# Side-chain replacements in an antibody Fv against a Nipsnap family protein

The target was a Nipsnap family protein from Pseudomonadota.

Target sequence: MNSTVEVLVYRLKPGEGAAFHDIMERISIPLHRSHGMRVIAFGRSVSDPDAYHLVRAYESVEHMTASQDAFYASADWRSGPREAIVARIESSLRSVLAMPEEALAALERATG

Starting Fv, with heavy (H:) and light (L:) chains each numbered sequentially and target residues left unprefixed: VH: EVQLVESGGGLVQPGGSLRLSCAASGYSISNAYMHWVRQAPGKGLEWVGMISPKDGRIRFNPNFKDRFTISADTSKNTAYLQMNSLRAEDTAVYYCATSLETFIPFRYWGQGTLVTVSS VL: DIQMTQSPSSLSASVGDRVTITCKSSQSLFFQELYENLLAWYQQKPGKAPKLLIYWASNLESGVPSRFSGSGSGTDFTLTISSLQPEDFATYYCQQHFQFPYTFGQGTKVEIK

Backbone model:
């Protein structure tokens, strides 16, 4: 069975990697999970401390769209970490792919 | 009050060079990106590029990358556009523009400086 | 690069008219983390620098009259002037700031009829 997986890479403003990661780890990722989103992996790139990845999984493209719309529109996001997160991002790139659940689960265990 | 003032425009021969200045006041340029936008006579707006004055990171419209350079001097609160190998099609009013908030577009503009490239 | 197409290129209107200008981007301008479309509208009068009217597709810039409004999402956007005033005769530009290089529409000139 295949899951829909979004691989997101942020280009952060110079020098923001550590602060961004602190916000992600302490606030943004727990908030994702409290809203029922499955976060597979997140962190700073080992090759570029100001490149940051976020990998999220969904049941389908439709489920991804609905989940992200609800999350980013929520008061919890908009009144919580949004300003701090957005202020540190220069640009982003997203790719959406299908992945077998067994591979996704293994990745989640390895990075979790 | 945030103000941007361009200077350094004028008449230049094809193949020549010119350096434009954008002097900022009312904020420190190290707090925001500085952009250059141009407008040829009777034409629309074209983004030239930008600099992060804090660390010198530059992004260019690919059409200008090989001939133009952007720099900044935070001690003078001024950004610069160095234009080399100028062509007639570079004739335009050149504006600098900025915003003090991330992902808000150009809230503040200078009044522009005219560059005329002609024999 | 993201291409921005405005329509019409020009229009003639009378004071008091409702004016709409459209802008279409070649790809979505929606930035999910901000939950906003990274699309701006500018007004430019002859000999003057552009003036920001609308940011994030629908947010009115401070000091801009409420007769101006923006709408749309994704790739299709509209600037509306609900009741045209004499000072509104100008050229209007849309601009994407979703990705570099930033790009503008070709402009829409609003002229007095």
């Amino acid at each position: 069975m295949n899951s829909t997986v979004e691989v997101l890479v942020y280009r952060l403003k110079p020098g923001e990697g550590a602060a961004f990661h602190d916000i992600m780890e302490r606030i943004s990722i727990p908030l994702h999970r409290s809203h029922g989103m499955r976060v597979i992996a997140f962190g700073r790139s080992v090759s570029d401390p100001d490149a940051y990845h976020l990998v999220r999984a969904y049941e389908s493209v439709e489920h991804m769209t609905a989940s992200q719309d609800a999350f980013y529109a929520s008061a919890d996001w908009r009144s919580g970490p949004r300003e701090a997160i957005v202020a540190r991002i220069e640009s982003s790139l997203r790719s959406v792919l299908a992945m077998p659940e067994e591979a996704l689960a293994a990745l989640e265990r390895a990075t979790g | 009050e945030v103000q941007l003032v361009e200077s350094g425009g004028g008449l230049v021969q094809p193949g020549g060079s010119l350096r434009l200045s954008c002097a900022a006041s009312g904020y420190s340029i190290s707090n925001a990106y500085m952009h250059w936008v141009r407008q040829a006579p009777g034409k629309g707006l074209e983004w030239v590029g930008m600099i992060s004055p804090k660390d010198g990171r530059i992004r260019f419209n690919p059409n200008f990358k090989d001939r133009f350079t952007i720099s900044a001097d935070t001690s003078k609160n001024t950004a610069y556009l160095q234009m080399n190998s100028l062509r007639a099609e570079d004739t335009a009013v050149y504006y600098c523009a900025t915003s003090l908030e991330t992902f808000i577009p150009f809230r503040y503009w200078g009044q522009g400086t005219l560059v005329t490239v002609s024999s | 690069d993201i291409q921005m197409t405005q329509s019409p290129s020009s229009l003639s209107a009378s004071v008091g008219d409702r004016v709409t200008i459209t802008c279409k981007s070649s790809q979505s301008l929606f930035f999910q983390e901000l939950y906003e479309n990274l699309l701006a509208w500018y007004q430019q009068k002859p000999g003057k620098a552009p003036k920001l009217l609308i940011y994030w597709a629908s947010n009115l810039e401070s000091g801009v009259p409420s007769r101006f409004s923006g709408s749309g999402s994704g790739t299709d956007f509209t600037l509306t002037i609900s009741s045209l005033q004499p000072e509104d005769f100008a050229t209007y530009y849309c601009q994407q700031h979703f990705q570099f290089p930033y790009t503008f529409g070709q402009g829409t000139k609003v002229e007095i009829k």

All structures and binding effects described here were predicted by computation, and none was measured.

## Proline in place of L:Gln32

The first variant put proline in place of L:Gln32, a CDR-L1 residue that rested against the target's Tyr72 and Arg94. Predicted binding was improved, and this variant became the baseline, the best design so far.

Proline kept both contacts, and H:Tyr33 settled against Glu90. Glutamine had formed no hydrogen bond to the target, so there was little to lose. Proline restricts the backbone and may have held the loop in a suitable shape.

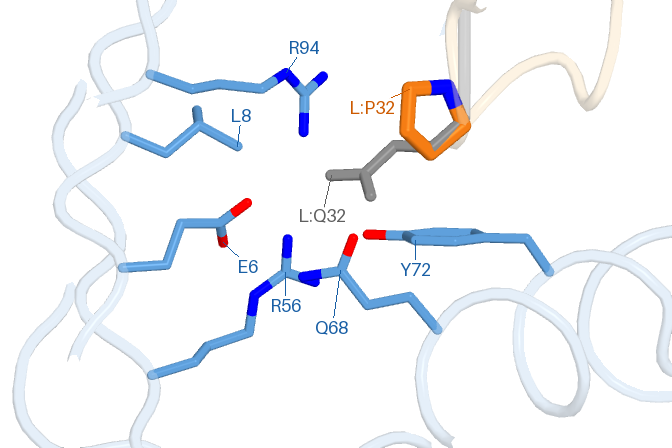
Proline (orange) in place of L:Gln32 (gray), with target residues including Tyr72 and Arg94 in blue. Only one of the repeated predictions is pictured each time, with dashes for its possible hydrogen bonds; some don't hold up in repeat predictions, and the text doesn't count them.

## Threonine in place of H:Ile104

In CDR-H3, threonine was tried in place of H:Ile104, which had no lasting contact with the target. The variant was predicted to bind more tightly, so the replacement was carried forward.

Threonine made no steady contact either. Elsewhere, L:Phe31 reached Val86, while H:Tyr33 lost its hydrogen bond and packing with Glu90, and H:Asp55 left Pro14. These contacts do not readily explain the gain, which may have come indirectly through the shape of the loop.

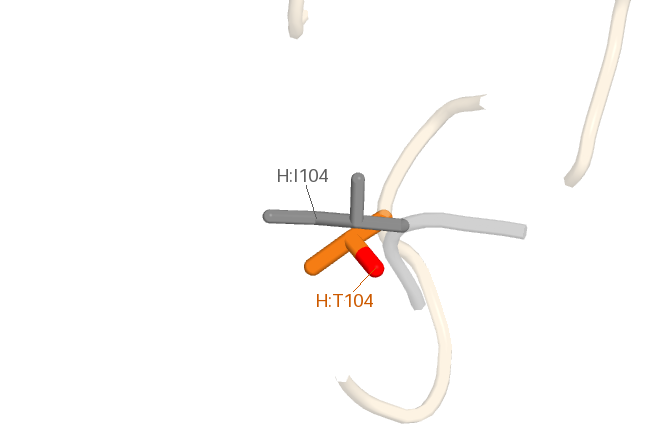
Threonine in place of H:Ile104, with no target residue near enough to be drawn.

## Leucine in place of H:Arg57

H:Arg57 in CDR-H2 lay against Pro14 and Glu90 and formed a salt bridge with the latter. With leucine in its place, predicted binding was improved, and the baseline now held all three replacements.

Leucine gave up the salt bridge but still touched both residues. H:Asp55 gained packing and a salt bridge with Lys13, and H:Thr102 gained a hydrogen bond to the Ile89 backbone, although L:Tyr35 lost Tyr72. Arginine's charge may have been dispensable because H:Arg59 also paired with Glu90, and removing it may have made nearby Lys13 easier to engage.

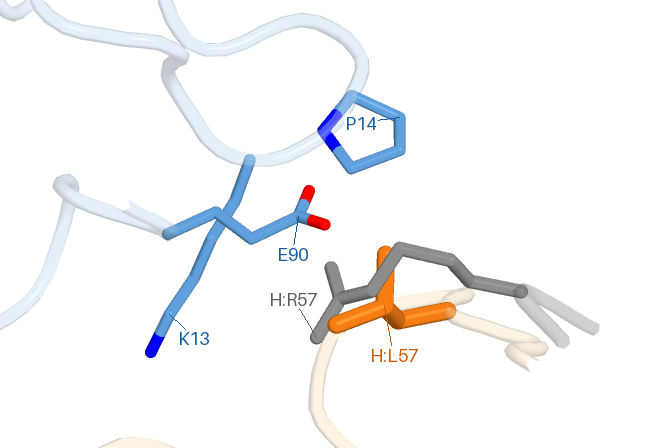
Leucine in place of H:Arg57, beside the target's Lys13, Pro14 and Glu90.

## Isoleucine in place of H:Phe103

The next variant had isoleucine in place of H:Phe103, whose ring extended from CDR-H3 over Val86, Ile89 and Glu90. Predicted binding was sharply reduced, and the baseline stood.

Isoleucine only grazed Val86. The contact between H:Leu57 and Glu90 disappeared, as did the hydrogen bond from H:Thr102 to Ile89, and H:Asp55 came near the like-charged Glu16. A new bond from the L:Leu34 backbone to Arg82 did not compensate. The shorter, branched side chain probably could not cover the same surface as the ring.

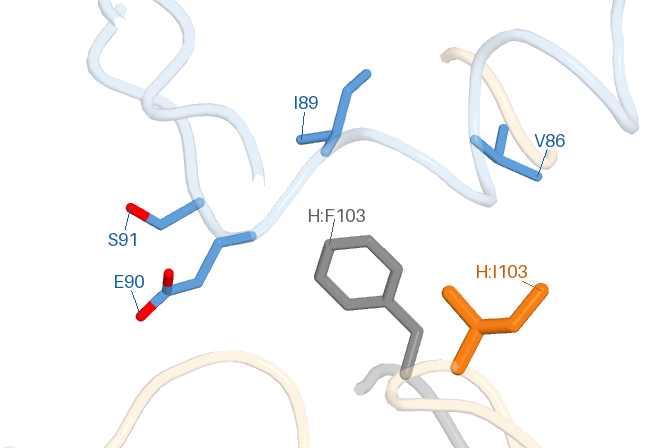
Isoleucine in place of H:Phe103, with Val86, Ile89, Glu90 and Ser91 of the target.

## Arginine in place of L:Leu34

L:Leu34 in CDR-L1 made a nonpolar contact with Val86, on a target helix. Given arginine there, the Fv was predicted to bind far more weakly, and leucine was retained.

The complex could not be modelled with confidence, so no new contacts could be assigned. A positive charge might be poorly suited to a position beside nonpolar Val86 and close to Arg82, but this remained conjecture.

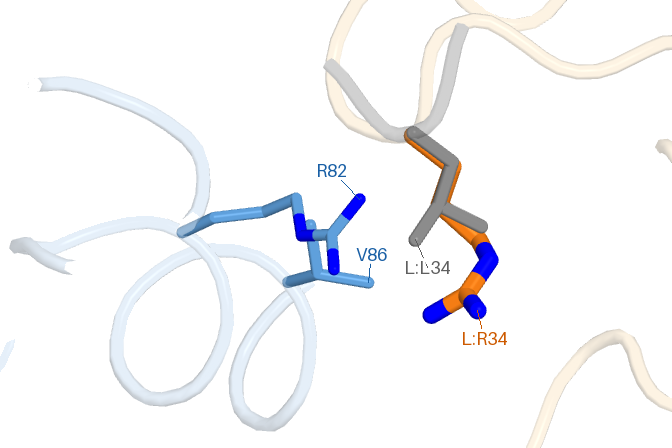
Arginine in place of L:Leu34, overlaid on the baseline's pose near the target's Arg82 and Val86.

## Tryptophan in place of L:Phe31

Tryptophan was tested in place of L:Phe31, the CDR-L1 ring that shared Val86 and Ile89 with H:Phe103. Predicted binding was reduced, so the baseline kept phenylalanine.

Tryptophan touched the same two residues, and the L:Leu34 backbone bonded to Arg82. In the heavy chain, however, H:Leu57 lost Glu90, H:Thr102 lost its bond to Ile89, and H:Arg59 drew away from the like-charged Arg11. The larger ring may have shifted the Fv without finding any additional partner.

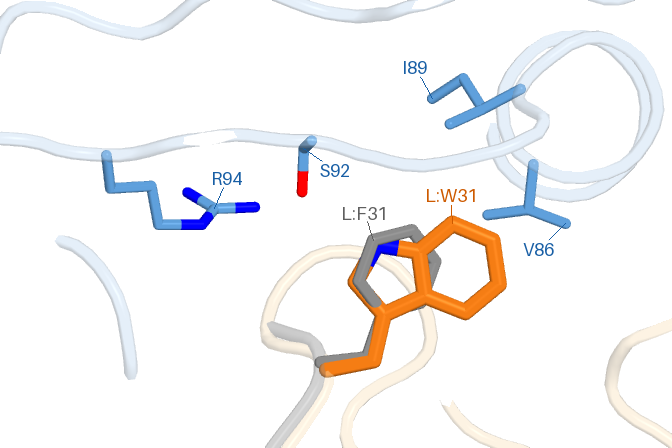
Tryptophan in place of L:Phe31, with the target's Val86, Ile89, Ser92 and Arg94.

## Isoleucine in place of L:Phe98

L:Phe98 in CDR-L3 only brushed Ser92. Isoleucine in its place left predicted binding essentially unchanged and was not adopted.

The new side chain made a similarly faint contact with Glu90, and H:Thr102 switched its hydrogen bond from Ile89 to Lys13. This peripheral position apparently contributed little with either residue.

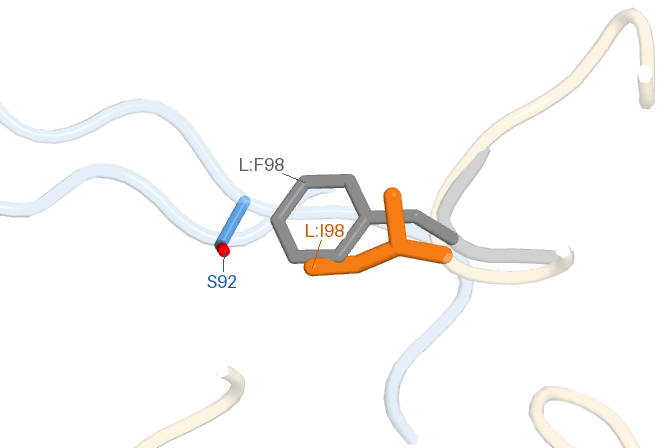
Isoleucine in place of L:Phe98, near the target's Ser92.

## Leucine in place of H:Phe103

Another variant put leucine in place of H:Phe103, the ring spanning Val86, Ile89 and Glu90. It was predicted to bind much more weakly and was set aside.

Leucine reached all three residues, but only lightly, and L:Phe31 lost Val86. Together with the isoleucine result, this suggested that hydrophobicity alone was not enough and that the broad, flat ring mattered.

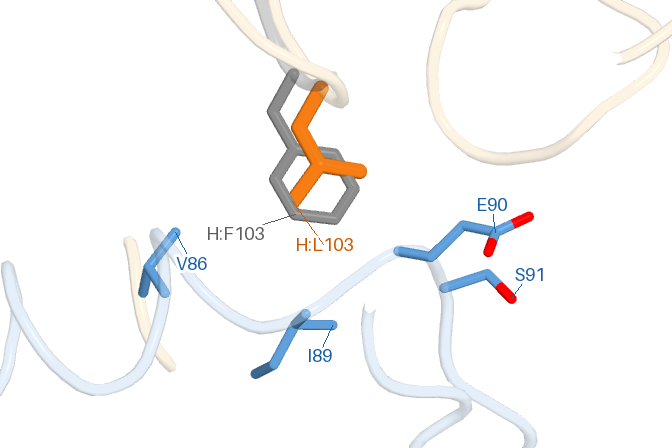
Leucine in place of H:Phe103, with the target's Val86, Ile89, Glu90 and Ser91.

## Tyrosine in place of L:Glu33

L:Glu33 in CDR-L1 nestled among Tyr10, Tyr72 and Trp77. It had a hydrogen bond to Tyr10, a backbone hydrogen bond with Trp77 and a salt bridge to Arg94. Tyrosine in its place greatly reduced predicted binding, and glutamate stayed.

Tyrosine preserved the hydrogen bonds and aromatic contacts, and even reached Ile85 and Ile89. However, the salt bridge was gone, L:Pro32 lost Arg94, and L:Phe31 lost Ile89. The added packing probably could not make up for the missing charge and the disturbed neighbors.

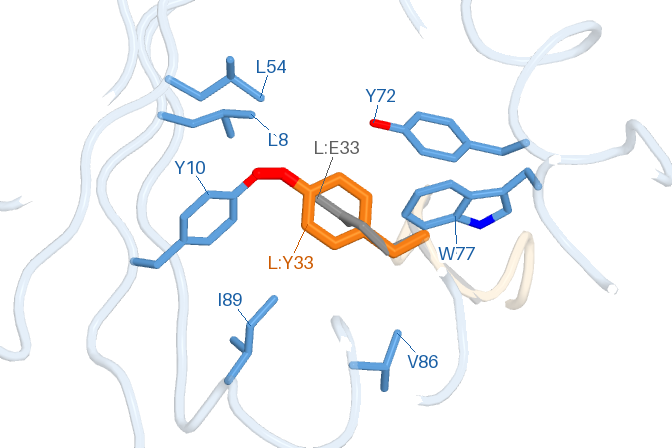
Tyrosine in place of L:Glu33, among target residues including Tyr10, Tyr72, Trp77 and Ile89.

## Isoleucine in place of L:Tyr35

Isoleucine was next tried in place of L:Tyr35, a CDR-L1 residue lying along Asp69 and Ala73 of a target helix. Predicted binding was about the same, and the baseline was kept.

Isoleucine touched Tyr72 and Ala73, while L:Leu34 gained contact with Arg82. One set of contacts seemed to substitute for the other, so an aromatic ring did not appear essential here.

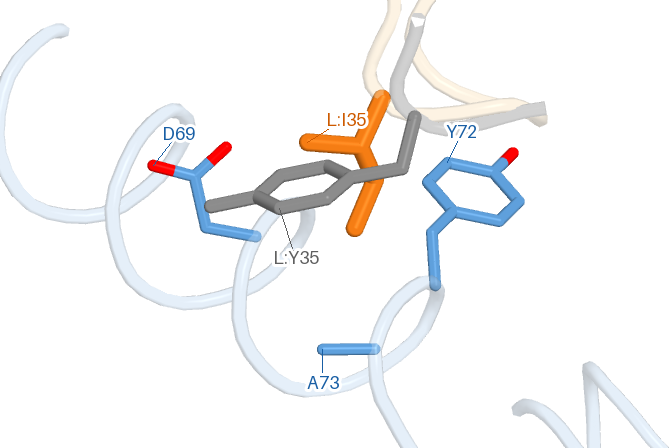
Isoleucine in place of L:Tyr35, alongside the target's Asp69, Tyr72 and Ala73.

## Tryptophan in place of H:Asp55

H:Asp55 in CDR-H2 leaned on Lys13 and formed a salt bridge with it. The variant with tryptophan there showed no clear change in predicted binding, so aspartate remained.

Tryptophan spread across Lys13, Glu16, Ala87 and Arg88. The salt bridge was lost, H:Leu57 and H:Phe103 both left Glu90, and H:Thr102 traded its bond to Ile89 for one to Lys13. The wider contact may have roughly balanced these losses.

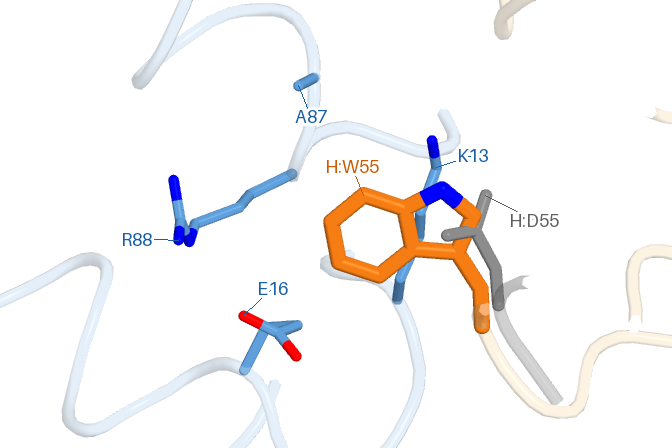
Tryptophan in place of H:Asp55, with the target's Lys13, Glu16, Ala87 and Arg88.

## Threonine in place of L:Leu34

Threonine was put in place of L:Leu34, the CDR-L1 partner of Val86. Predicted binding was greatly reduced, and the replacement was dropped.

Threonine touched both Val86 and Arg82 and made a backbone hydrogen bond with Arg82, but L:Phe31 lost Val86. Since both charged arginine and small, polar threonine fared poorly, leucine's nonpolar bulk was probably needed to complete the packing around Val86.

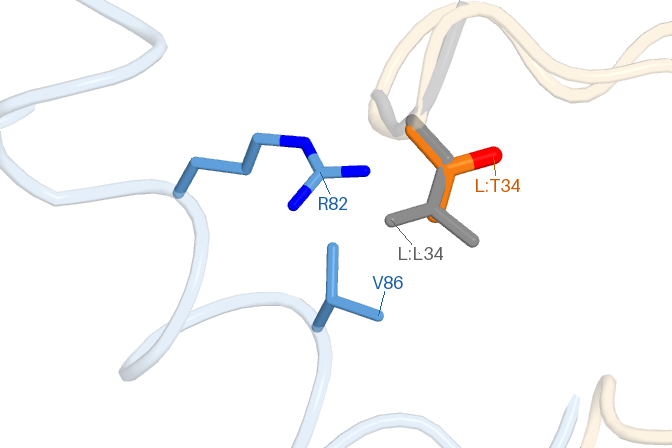
Threonine in place of L:Leu34, next to the target's Arg82 and Val86.

## Tryptophan in place of H:Phe103

This variant placed tryptophan at H:Phe103, where phenylalanine covered Val86, Ile89 and Glu90. It was predicted to bind more weakly, though the loss was smaller than with isoleucine or leucine. The baseline was retained.

Tryptophan contacted only Val86. H:Thr102 lost its bond to Ile89, while the L:Leu34 backbone gained one to Arg82. The three replacements together suggested that this site preferred an aromatic ring of phenylalanine's size.

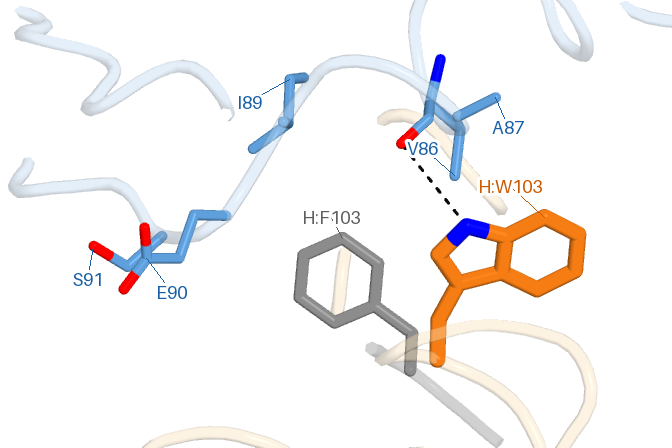
Tryptophan in place of H:Phe103, with target residues including Val86, Ile89 and Glu90.

## Asparagine in place of H:Thr102

H:Thr102 in CDR-H3 was hydrogen-bonded to the backbone of Ile89. With asparagine in its place, predicted binding was effectively unchanged, and threonine was kept.

Asparagine made the same bond, suggesting that either small polar side chain could fill this role.

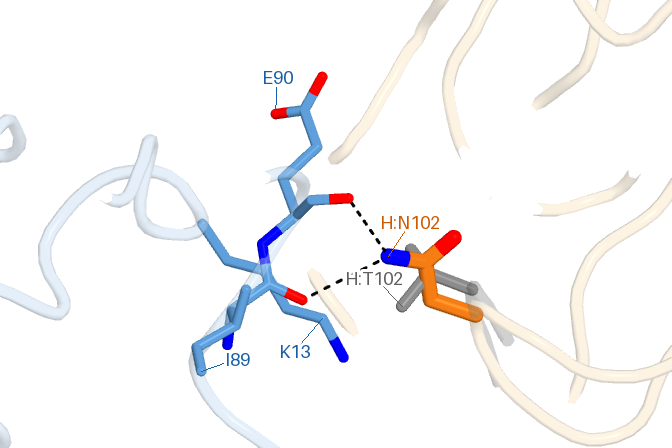
Asparagine in place of H:Thr102, near the target's Lys13, Ile89 and Glu90.

## The final design and what the target wants

The best design combined proline in place of L:Gln32, threonine in place of H:Ile104 and leucine in place of H:Arg57. Its interface was modelled with confidence, and it was predicted to bind far more tightly than the starting Fv.

Final sequence: VH: EVQLVESGGGLVQPGGSLRLSCAASGYSISNAYMHWVRQAPGKGLEWVGMISPKDGLIRFNPNFKDRFTISADTSKNTAYLQMNSLRAEDTAVYYCATSLETFTPFRYWGQGTLVTVSS VL: DIQMTQSPSSLSASVGDRVTITCKSSQSLFFPELYENLLAWYQQKPGKAPKLLIYWASNLESGVPSRFSGSGSGTDFTLTISSLQPEDFATYYCQQHFQFPYTFGQGTKVEIK

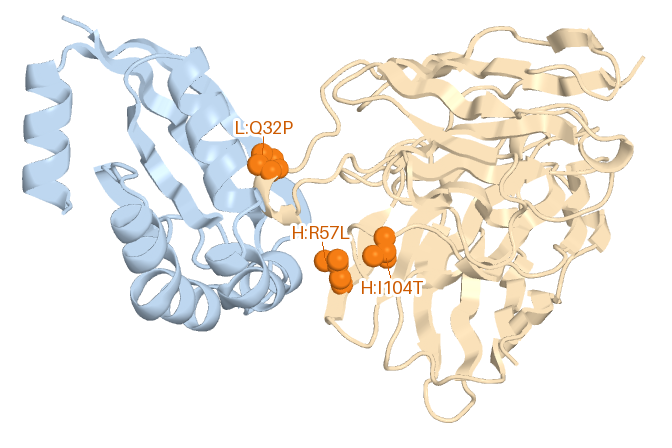
The final complex, with the target in pale blue, the binder in pale orange and the replaced side chains as orange spheres.

The predictions favored a closely fitted nonpolar cover for Val86 and Ile89, supplied by H:Phe103, L:Phe31 and L:Leu34. They also favored an acidic residue at L:33, where glutamate sat among Tyr10, Tyr72 and Trp77 and paired with Arg94. Around this core, they preferred proline at L:32, leucine at H:57 against Pro14 and Glu90, and threonine at H:104, away from direct contact.

In the final model, H:Asp55 and H:Glu101 formed salt bridges with Lys13, and H:Arg59 formed one with Glu90, although only H:Asp55 was varied. That position, L:35, L:98 and H:102 each tolerated the one alternative tried.

The predictions argued against aliphatic residues at H:103, tryptophan at H:103 or L:31, charged or small polar residues at L:34, and trading L:Glu33 for tyrosine. Extra contacts brought no predicted benefit when they came at the expense of the fit around Val86 and Ile89 or the charge pairing with Arg94.